Swap by swap through a minibinder for an Actinomyces DivIVA protein

The target was a DivIVA domain-containing protein from Actinomyces.

Target sequence: MTNDDRTPIAPVPELPPVTREPPAVALTASSTRAQSFAVVRFRQGYRVQDVDRLMNEAATTLAAWEAAGAGAATTAGAVTAAGSAVPAGVSLQSRQVSDVLFPTTMFRPGYDQEEVDEFLDEVARTLRTWENWA

Starting binder: SLSPEESEEAKRRIQAKLEGLYPIAKASERQIERLFRRMVNRFQDLVAEGVSPEEALRIVEAYIEAMLEEYRRRRR

Predicted starting complex, target first:
Amino acid sequence: MTNDDRTPIAPVPELPPVTREPPAVALTASSTRAQSFAVVRFRQGYRVQDVDRLMNEAATTLAAWEAAGAGAATTAGAVTAAGSAVPAGVSLQSRQVSDVLFPTTMFRPGYDQEEVDEFLDEVARTLRTWENWA
Amino acid sequence: SLSPEESEEAKRRIQAKLEGLYPIAKASERQIERLFRRMVNRFQDLVAEGVSPEEALRIVEAYIEAMLEEYRRRRR
């Protein structure tokens, strides 16, 4: 402790201007685009085209959330975000990912079902986190 | 509260409704089973929130029917 307890305390606000911090999430648009799945033959897998289509939609939706999050972290963006429920460009909801059904394939290579299911669980959790933030 | 008999009847009706998705969506048994567990959980959550079991079941069945209609539309 200092010898002098009576040091004047300047009323210095340490807090930055009002902003709205985006949530910490495990997945990004970039990591979702980079995700790959094992291709299986001689056993049932998910049809590649349908999984790829959903993955593209998920990445696009995550990019829209990330843009909204980046905007809300600034003073100008925080004001805008406070007035908005769902950003433009969000096309995929967490529930839709959770309840998705893919055609299966037995005569062409498909994606490993367990790998796809586990990744989409993470996508749904990430989307839920953004949806709760909004 | 939910009796064991009400719970088993709800599961039977949910399962029967979901089986209609298999031929329309060409969905794997794996995905139907995962969806079944989610629909049962949704039913149970509604009852825990105070919705009567009969109304909770109607809500879940209506959701499943909406999915059926969506996949019928896509089949073309």

All structures and outcomes here came from computer prediction, and none was tested at the bench.

The first candidate put tryptophan in place of Gln31 and asparagine in place of Arg34, and the modelled interface deteriorated sharply. Both sat on the binder's second helix. Gln31 had rested against the target's Tyr46 and Leu101 and hydrogen bonded to the backbone of Val100 and Phe102, while Arg34 had formed salt bridges with the target's Asp117 and Asp121. The candidate could not be placed reliably. Tryptophan cannot copy an amide's bonding, and asparagine is short and uncharged, so either could have been responsible. The starting design stayed the parent.

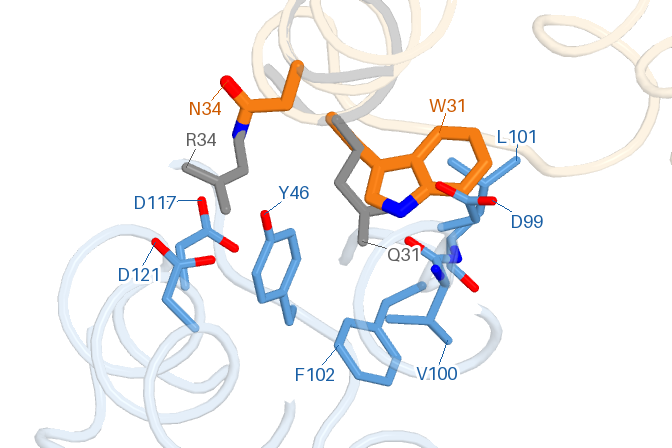
Tryptophan at 31 and asparagine at 34, laid onto the parent's pose, with old side chains gray, new ones orange and target residues, including Tyr46, Leu101, Asp117 and Asp121, blue. The close-ups each come from a single predicted structure, whose polar contacts are dashed; a bond that most other predictions lack is treated as absent in the text.

Isoleucine in place of Ser28 was predicted to destabilize the complex severely. This serine, in the binder loop leading into the second helix, had only grazed the target's Gln44, Tyr46, Phe102, Thr104 and Gln113. No dependable binding mode emerged for isoleucine. Such light contacts hardly explained the loss, though a small polar side chain may have suited both the loop and its largely polar surroundings.

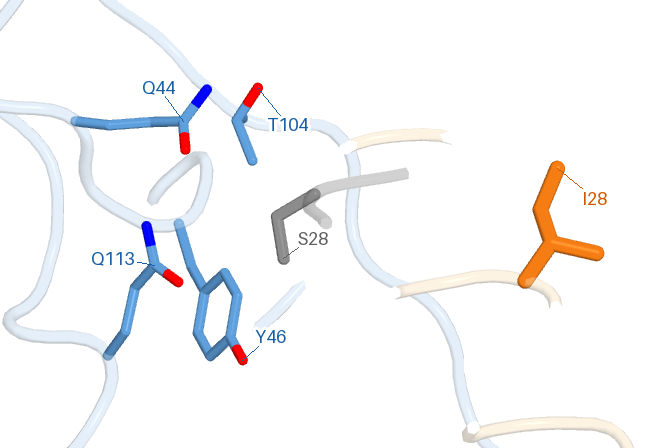
Isoleucine at 28, laid onto the parent's pose, with the target's Gln44, Tyr46, Thr104 and Gln113.

Next came tryptophan in place of Leu35, glutamine in place of Asn41 and methionine in place of Arg42, all on the second helix. The modelled interface deteriorated badly, and the binder's position became uncertain. Leu35 had leaned on the target's Asp99, and Asn41 had made no lasting contact. Arg42 had paired with Asp99 despite lying against the target's similarly charged Arg95. Methionine removed that repulsion but also the salt bridge, and tryptophan may have crowded the site. Their effects could not be separated.

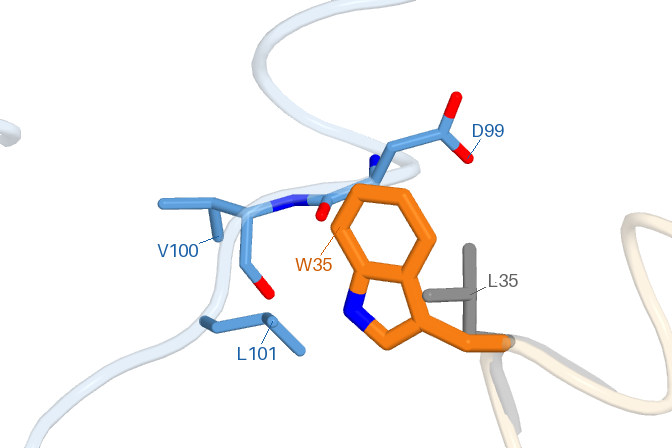
Tryptophan at 35, laid onto the parent's pose, with the target's Asp99, Val100 and Leu101.

With arginine in place of Ala27 and glutamine in place of Tyr63, the prediction was a less stable complex, with no well-defined arrangement. Ala27, in the loop, had touched the target's Leu101, an unpromising neighbour for a long charged side chain. Tyr63, on the third helix, had lain against the target's Arg95 and Asp99 and hydrogen bonded to the latter. Glutamine could offer a hydrogen bond but no ring, so both swaps were suspects.

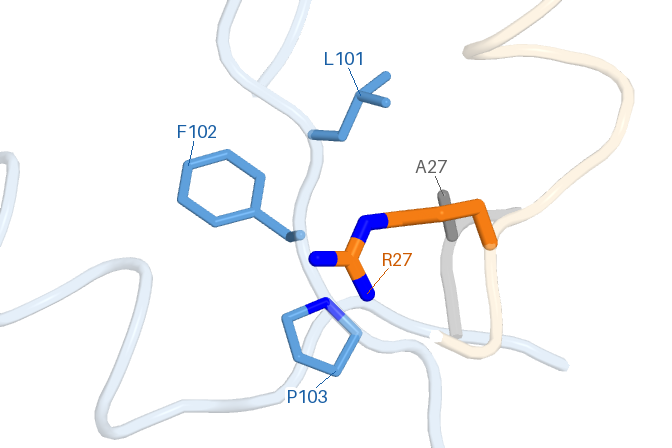
Arginine at 27, with the target's Leu101, Phe102 and Pro103.

Arginine in place of Tyr63, on its own, was also predicted to destabilize the complex, and its placement was again doubtful. A positive charge might suit the target's Asp99, but it would also sit near Arg95. Tyrosine probably fitted better because its neutral ring could lie against both while its hydroxyl bonded to the aspartate.

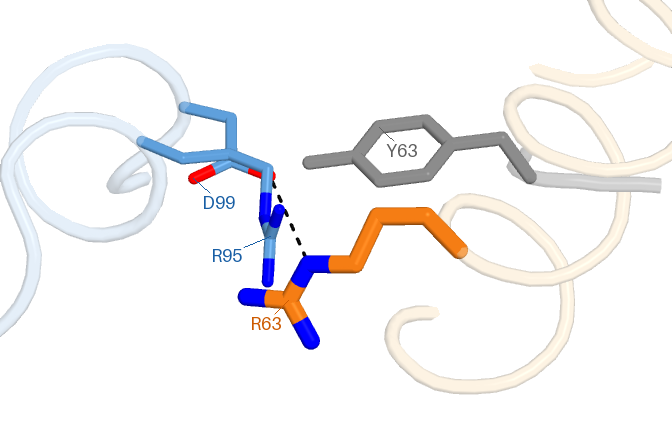
Arginine at 63, with the target's Arg95 and Asp99.

The following candidate had leucine in place of Met39, and the modelled interface improved. Methionine, on the second helix, had just brushed the target's Asp99, and leucine made no consistent target contact. Elsewhere, the binder's Lys26 settled against the target's Pro103, while Arg30 lost its contact with Gln113. The benefit therefore looked indirect, perhaps from better packing among the binder's helices. This candidate became the parent.

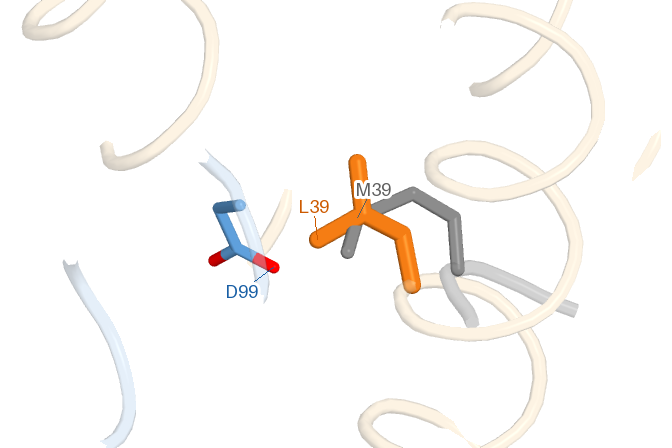
Leucine at 39, with the target's Asp99.

Threonine in place of that Leu39 made the modelled interface deteriorate. Neither residue held on to the target. The binder's Arg30 regained Gln113, and Gln31 bonded to the backbone of the target's Val100, but Ala25 left the target's Leu101, and Lys26 lost both Pro103 and a backbone hydrogen bond with Thr104. Threonine is smaller, more polar and less comfortable in a helix, so it may have supported the fold less well. Leucine stayed.

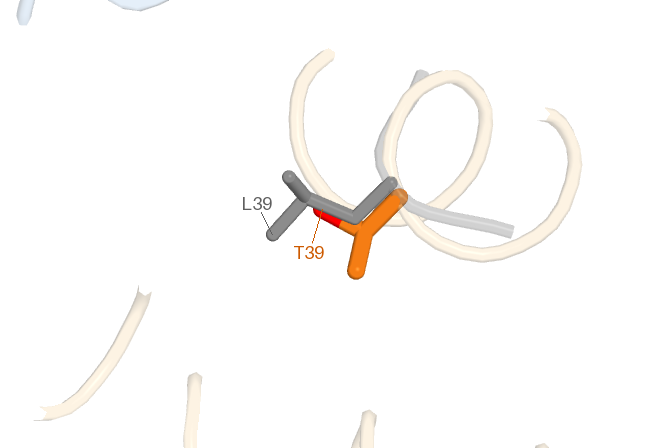
Threonine at 39, with no target residue close enough to be drawn.

Tyrosine in place of Leu35, lysine in place of Arg38 and tryptophan in place of Tyr71 were together predicted to destabilize the complex greatly, leaving no trustworthy structure. In the parent, Leu35 had contacted the target's Asp99 and Leu101. Arg38 had hydrogen bonded to the backbone of Ser98 and paired with Asp99, and Tyr71, on the third helix, had lain against Leu101 and bonded to its backbone. Lysine kept the charge but lacked arginine's broad bonding group, tryptophan lacked the hydroxyl, and tyrosine added bulk. Any of these could have mattered.

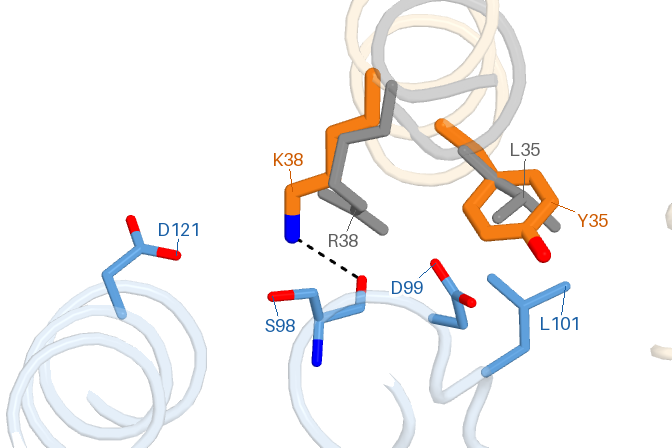
Lysine at 38 and tyrosine at 35, with the target's Ser98, Asp99, Leu101 and Asp121.

Another candidate carried alanine in place of Ser28 and isoleucine in place of Leu57. The modelled interface deteriorated steeply, and the binder found no clear seat. Ser28 had been in faint contact with the target's Gln44, Thr104 and Gln113, while Leu57, on the third helix, had no regular target partner. Alanine added no bulk, which raised the possibility that the serine's hydroxyl mattered, although isoleucine might also have disturbed the fold.

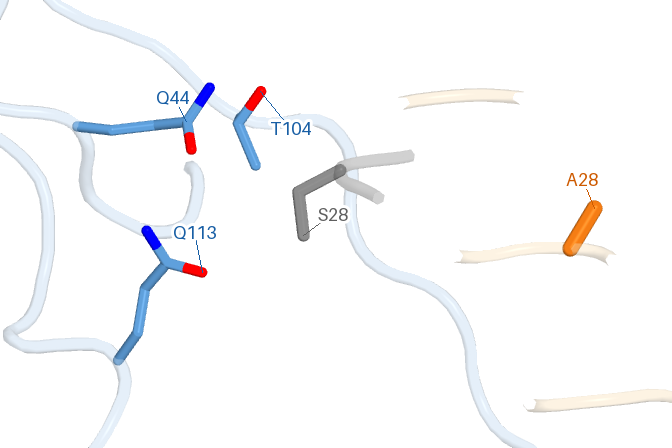
Alanine at 28, laid onto the parent's pose, with the target's Gln44, Thr104 and Gln113.

For tyrosine in place of Arg38 with alanine in place of Arg74, the prediction was strong destabilization and an unresolved binding mode. Arg74, near the end of the third helix, had not engaged the target steadily. Arg38 was the likelier cause, since a neutral ring could not replace its salt bridge to the target's Asp99 and might miss the Ser98 backbone, but it was not changed alone.

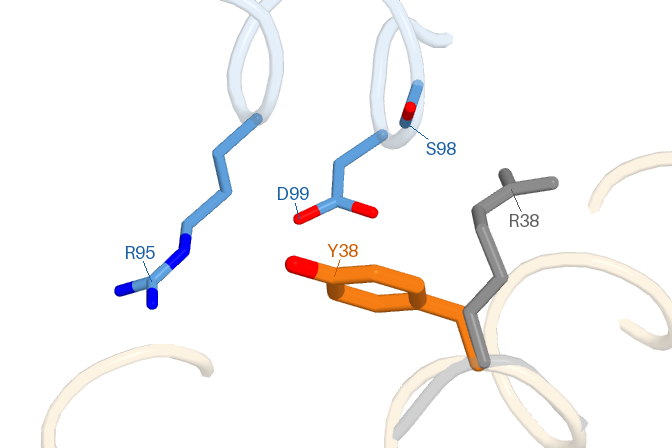
Tyrosine at 38, laid onto the parent's pose, with the target's Arg95, Ser98 and Asp99.

Glutamine in place of Lys26 and methionine in place of Gln31 caused a large deterioration of the modelled interface, with no credible placement. Lys26, in the loop, had rested on the target's Pro103 and bonded backbone to backbone with Thr104, which glutamine could in principle also do. Methionine might still have covered the target's Tyr46 and Leu101, but could not replace Gln31's hydrogen bond to the Phe102 backbone. That pointed tentatively to the amide at 31.

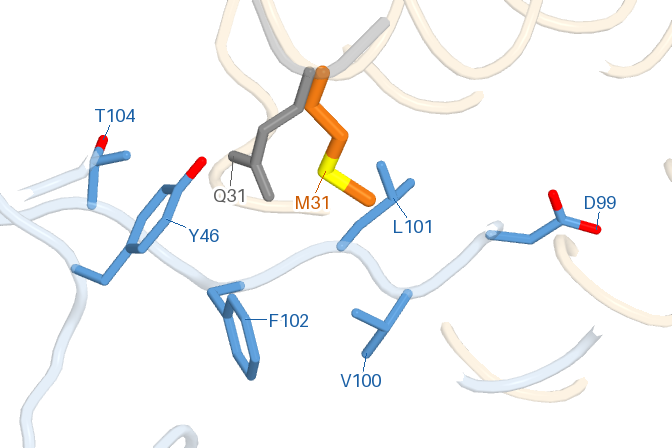
Methionine at 31, laid onto the parent's pose, with the target's Tyr46, Leu101 and Phe102 among others.

Isoleucine in place of Gly20 and glutamate in place of Ala66 were predicted to stabilize the complex. These positions, on the first and third helices respectively, had no persistent target contact before or after, so contacts did not explain the gain. Replacing a flexible glycine may have steadied the first helix, but the credit belonged to the pair. Both swaps passed into the new parent.

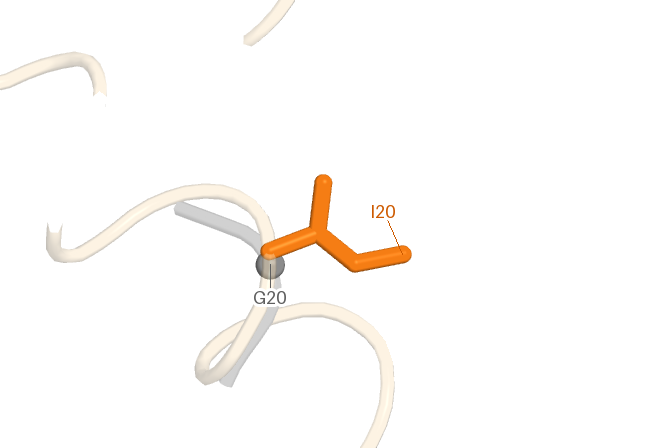
Isoleucine at 20, with no target residue close enough to be drawn.

With tyrosine in place of Arg30, the modelled interface was about as good as before. Arg30, early in the second helix, had formed a salt bridge with the target's Asp117. Tyrosine only skimmed that residue, and the binder's Arg34 also stopped resting against it. This salt bridge thus appeared dispensable, but the swap brought no advantage and was not kept.

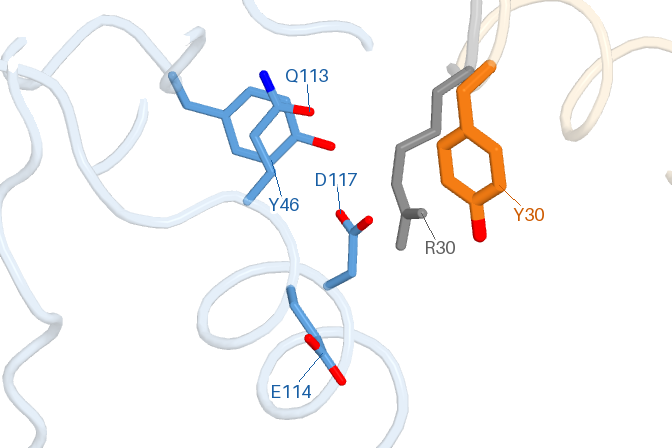
Tyrosine at 30, with the target's Tyr46, Gln113, Glu114 and Asp117.

Glycine in place of Lys26, arginine in place of Tyr63 and alanine in place of Glu66 made the modelled interface deteriorate heavily. Glycine kept only a faint touch on the target's Pro103 and its neighbours, without the backbone bond to Thr104. Arg63 formed a salt bridge with the target's Asp99 but lacked tyrosine's contact with Arg95, and the binder's Arg38 lost its own bridge to Asp99, suggesting competition for that carboxylate. Position 66 remained out of contact, and Arg30 picked up the target's Gln113. The new contacts evidently did not offset the combined losses.

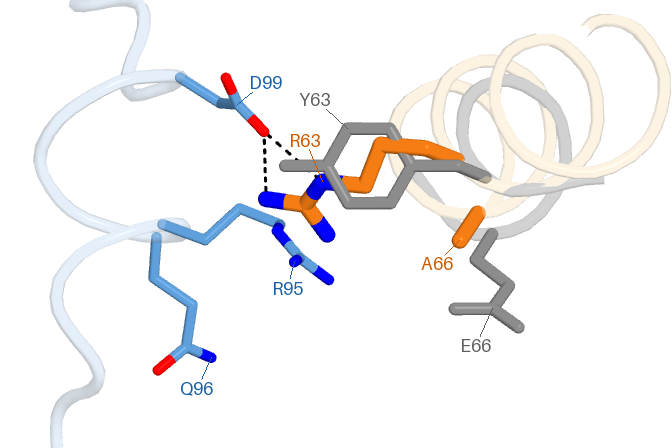
Arginine at 63 and alanine at 66, with the target's Arg95, Gln96 and Asp99.

Alanine in place of Ser28, this time with lysine in place of Glu70, was predicted to destabilize the complex severely. How the chains met was left unclear. Glu70, on the third helix, had no stable target contact, while Ser28 had again lain lightly against the target's Gln44, Thr104 and Gln113. Suspicion fell on the serine, though the charge reversal complicated the reading.

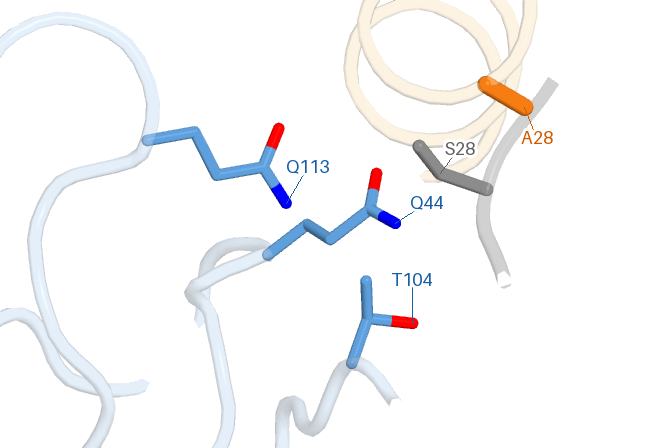
Alanine at 28, with the target's Gln44, Thr104 and Gln113.

Alanine in place of Ser28 was then tried alone, and the modelled interface again deteriorated drastically, with no reliable fit to the target. This swap was therefore sufficient for a large loss. Since both smaller alanine and larger isoleucine fared badly, the missing hydroxyl was the best inference. It may have bonded to the target's nearby polar groups or capped the start of the binder's second helix.

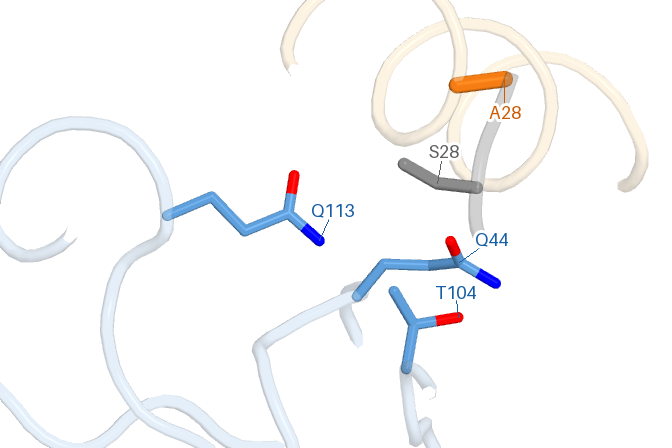
The lone swap to alanine at 28, with the target's Gln44, Thr104 and Gln113.

Leucine in place of Ser7 left the predicted stability essentially unchanged. Neither side chain, near the start of the first helix, engaged the target, so the extra hydrophobic surface apparently had nothing to contribute there. The parent kept its serine.

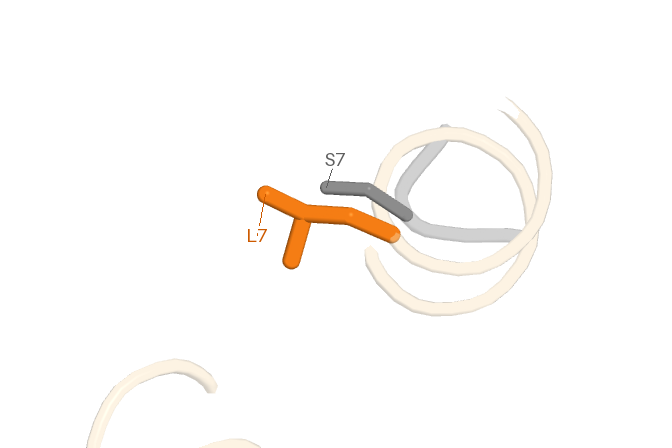
Leucine at 7, with no target residue close enough to be drawn.

The next candidate combined leucine in place of Lys17, alanine in place of Glu49 and lysine in place of Glu70, and the modelled interface improved. The positions lay on the first, second and third helices, and none made steady target contact in either design. The backbone of the binder's Lys26 did gain a further hydrogen bond to the target's Thr104. Changes in helix packing or surface charge may have helped the loop settle, but no single swap could be credited. All three were carried forward.

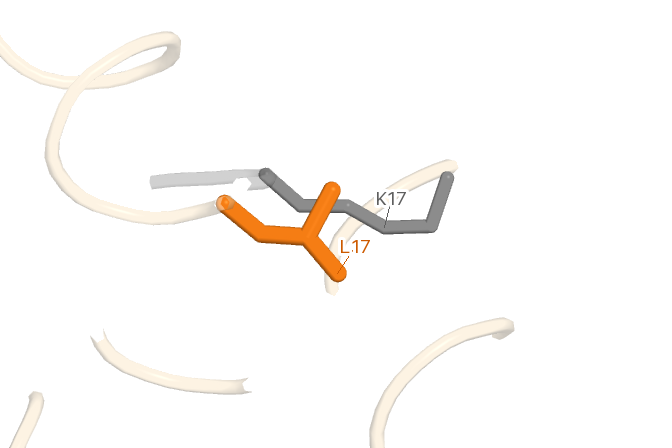
Leucine at 17, with no target residue close enough to be drawn.

Tyrosine in place of Arg34 was predicted to destabilize the complex greatly. Arg34 had lain along the target's Asp117 and formed a salt bridge with Asp121, whereas tyrosine kept no regular contact. The binder's Ser28 also lost a hydrogen bond it had made to the target's Gln113 in this parent. The acidic patch seemed to need a long, positive side chain at 34, unlike at 30, where the same swap had been tolerated.

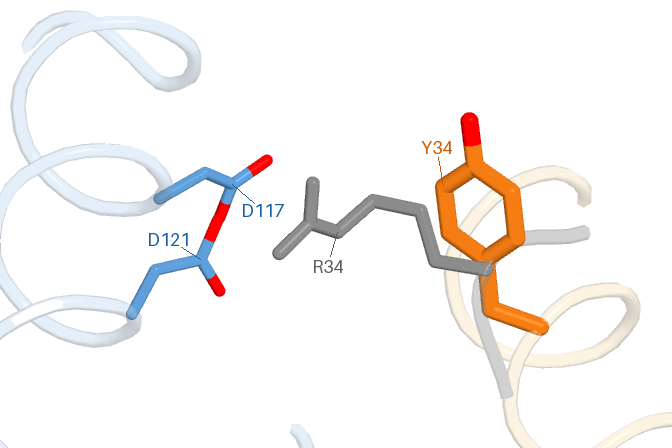
Tyrosine at 34, with the target's Asp117 and Asp121.

The best design overall was the parent carrying Leu17, Ile20, Leu39, Ala49, Glu66 and Lys70. Its modelled interface was far better than the starting one and was predicted with confidence, although none of these new side chains steadily touched the target.

Final binder: SLSPEESEEAKRRIQALLEILYPIAKASERQIERLFRRLVNRFQDLVAAGVSPEEALRIVEAYIEEMLEKYRRRRR

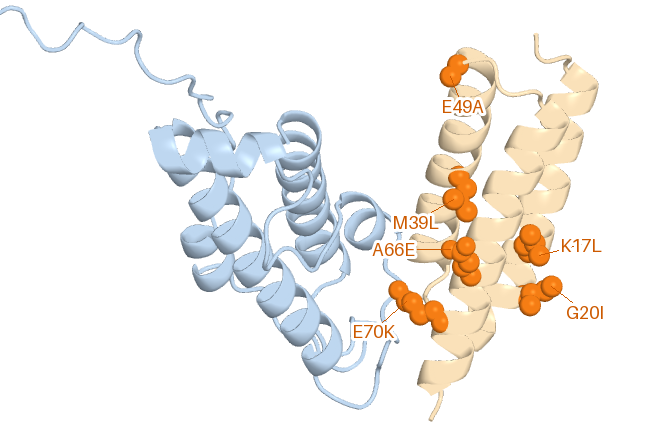
The whole final complex, with the target pale blue, the binder pale orange and side chains that differ from the start as orange spheres.

The predictions favored a binder that wrapped the target's Leu101 with nonpolar surface, supplied by Leu21, Ala25, Ala27, Ile32, Leu35 and Tyr71, while Lys26, Gln31 and Tyr71 hydrogen bonded to the backbone of that same target loop. Around the target's Asp99 they favored arginines at 38 and 42 and tyrosine at 63, and facing Asp117 and Asp121, arginine at 34. Single swaps gave the firmest support to serine at 28, arginine at 34, tyrosine at 63 and leucine at 39. The case for the rest came from contacts or combined swaps, and Arg30 was replaceable.

The changes to avoid, by these predictions, were removing the hydroxyl at 28, neutralizing 34, putting arginine at 63 or threonine at 39 and, less certainly, adding bulky rings at 31, 35 or 38. The modelled gains came from keeping the contacting residues and adjusting the helices that held them.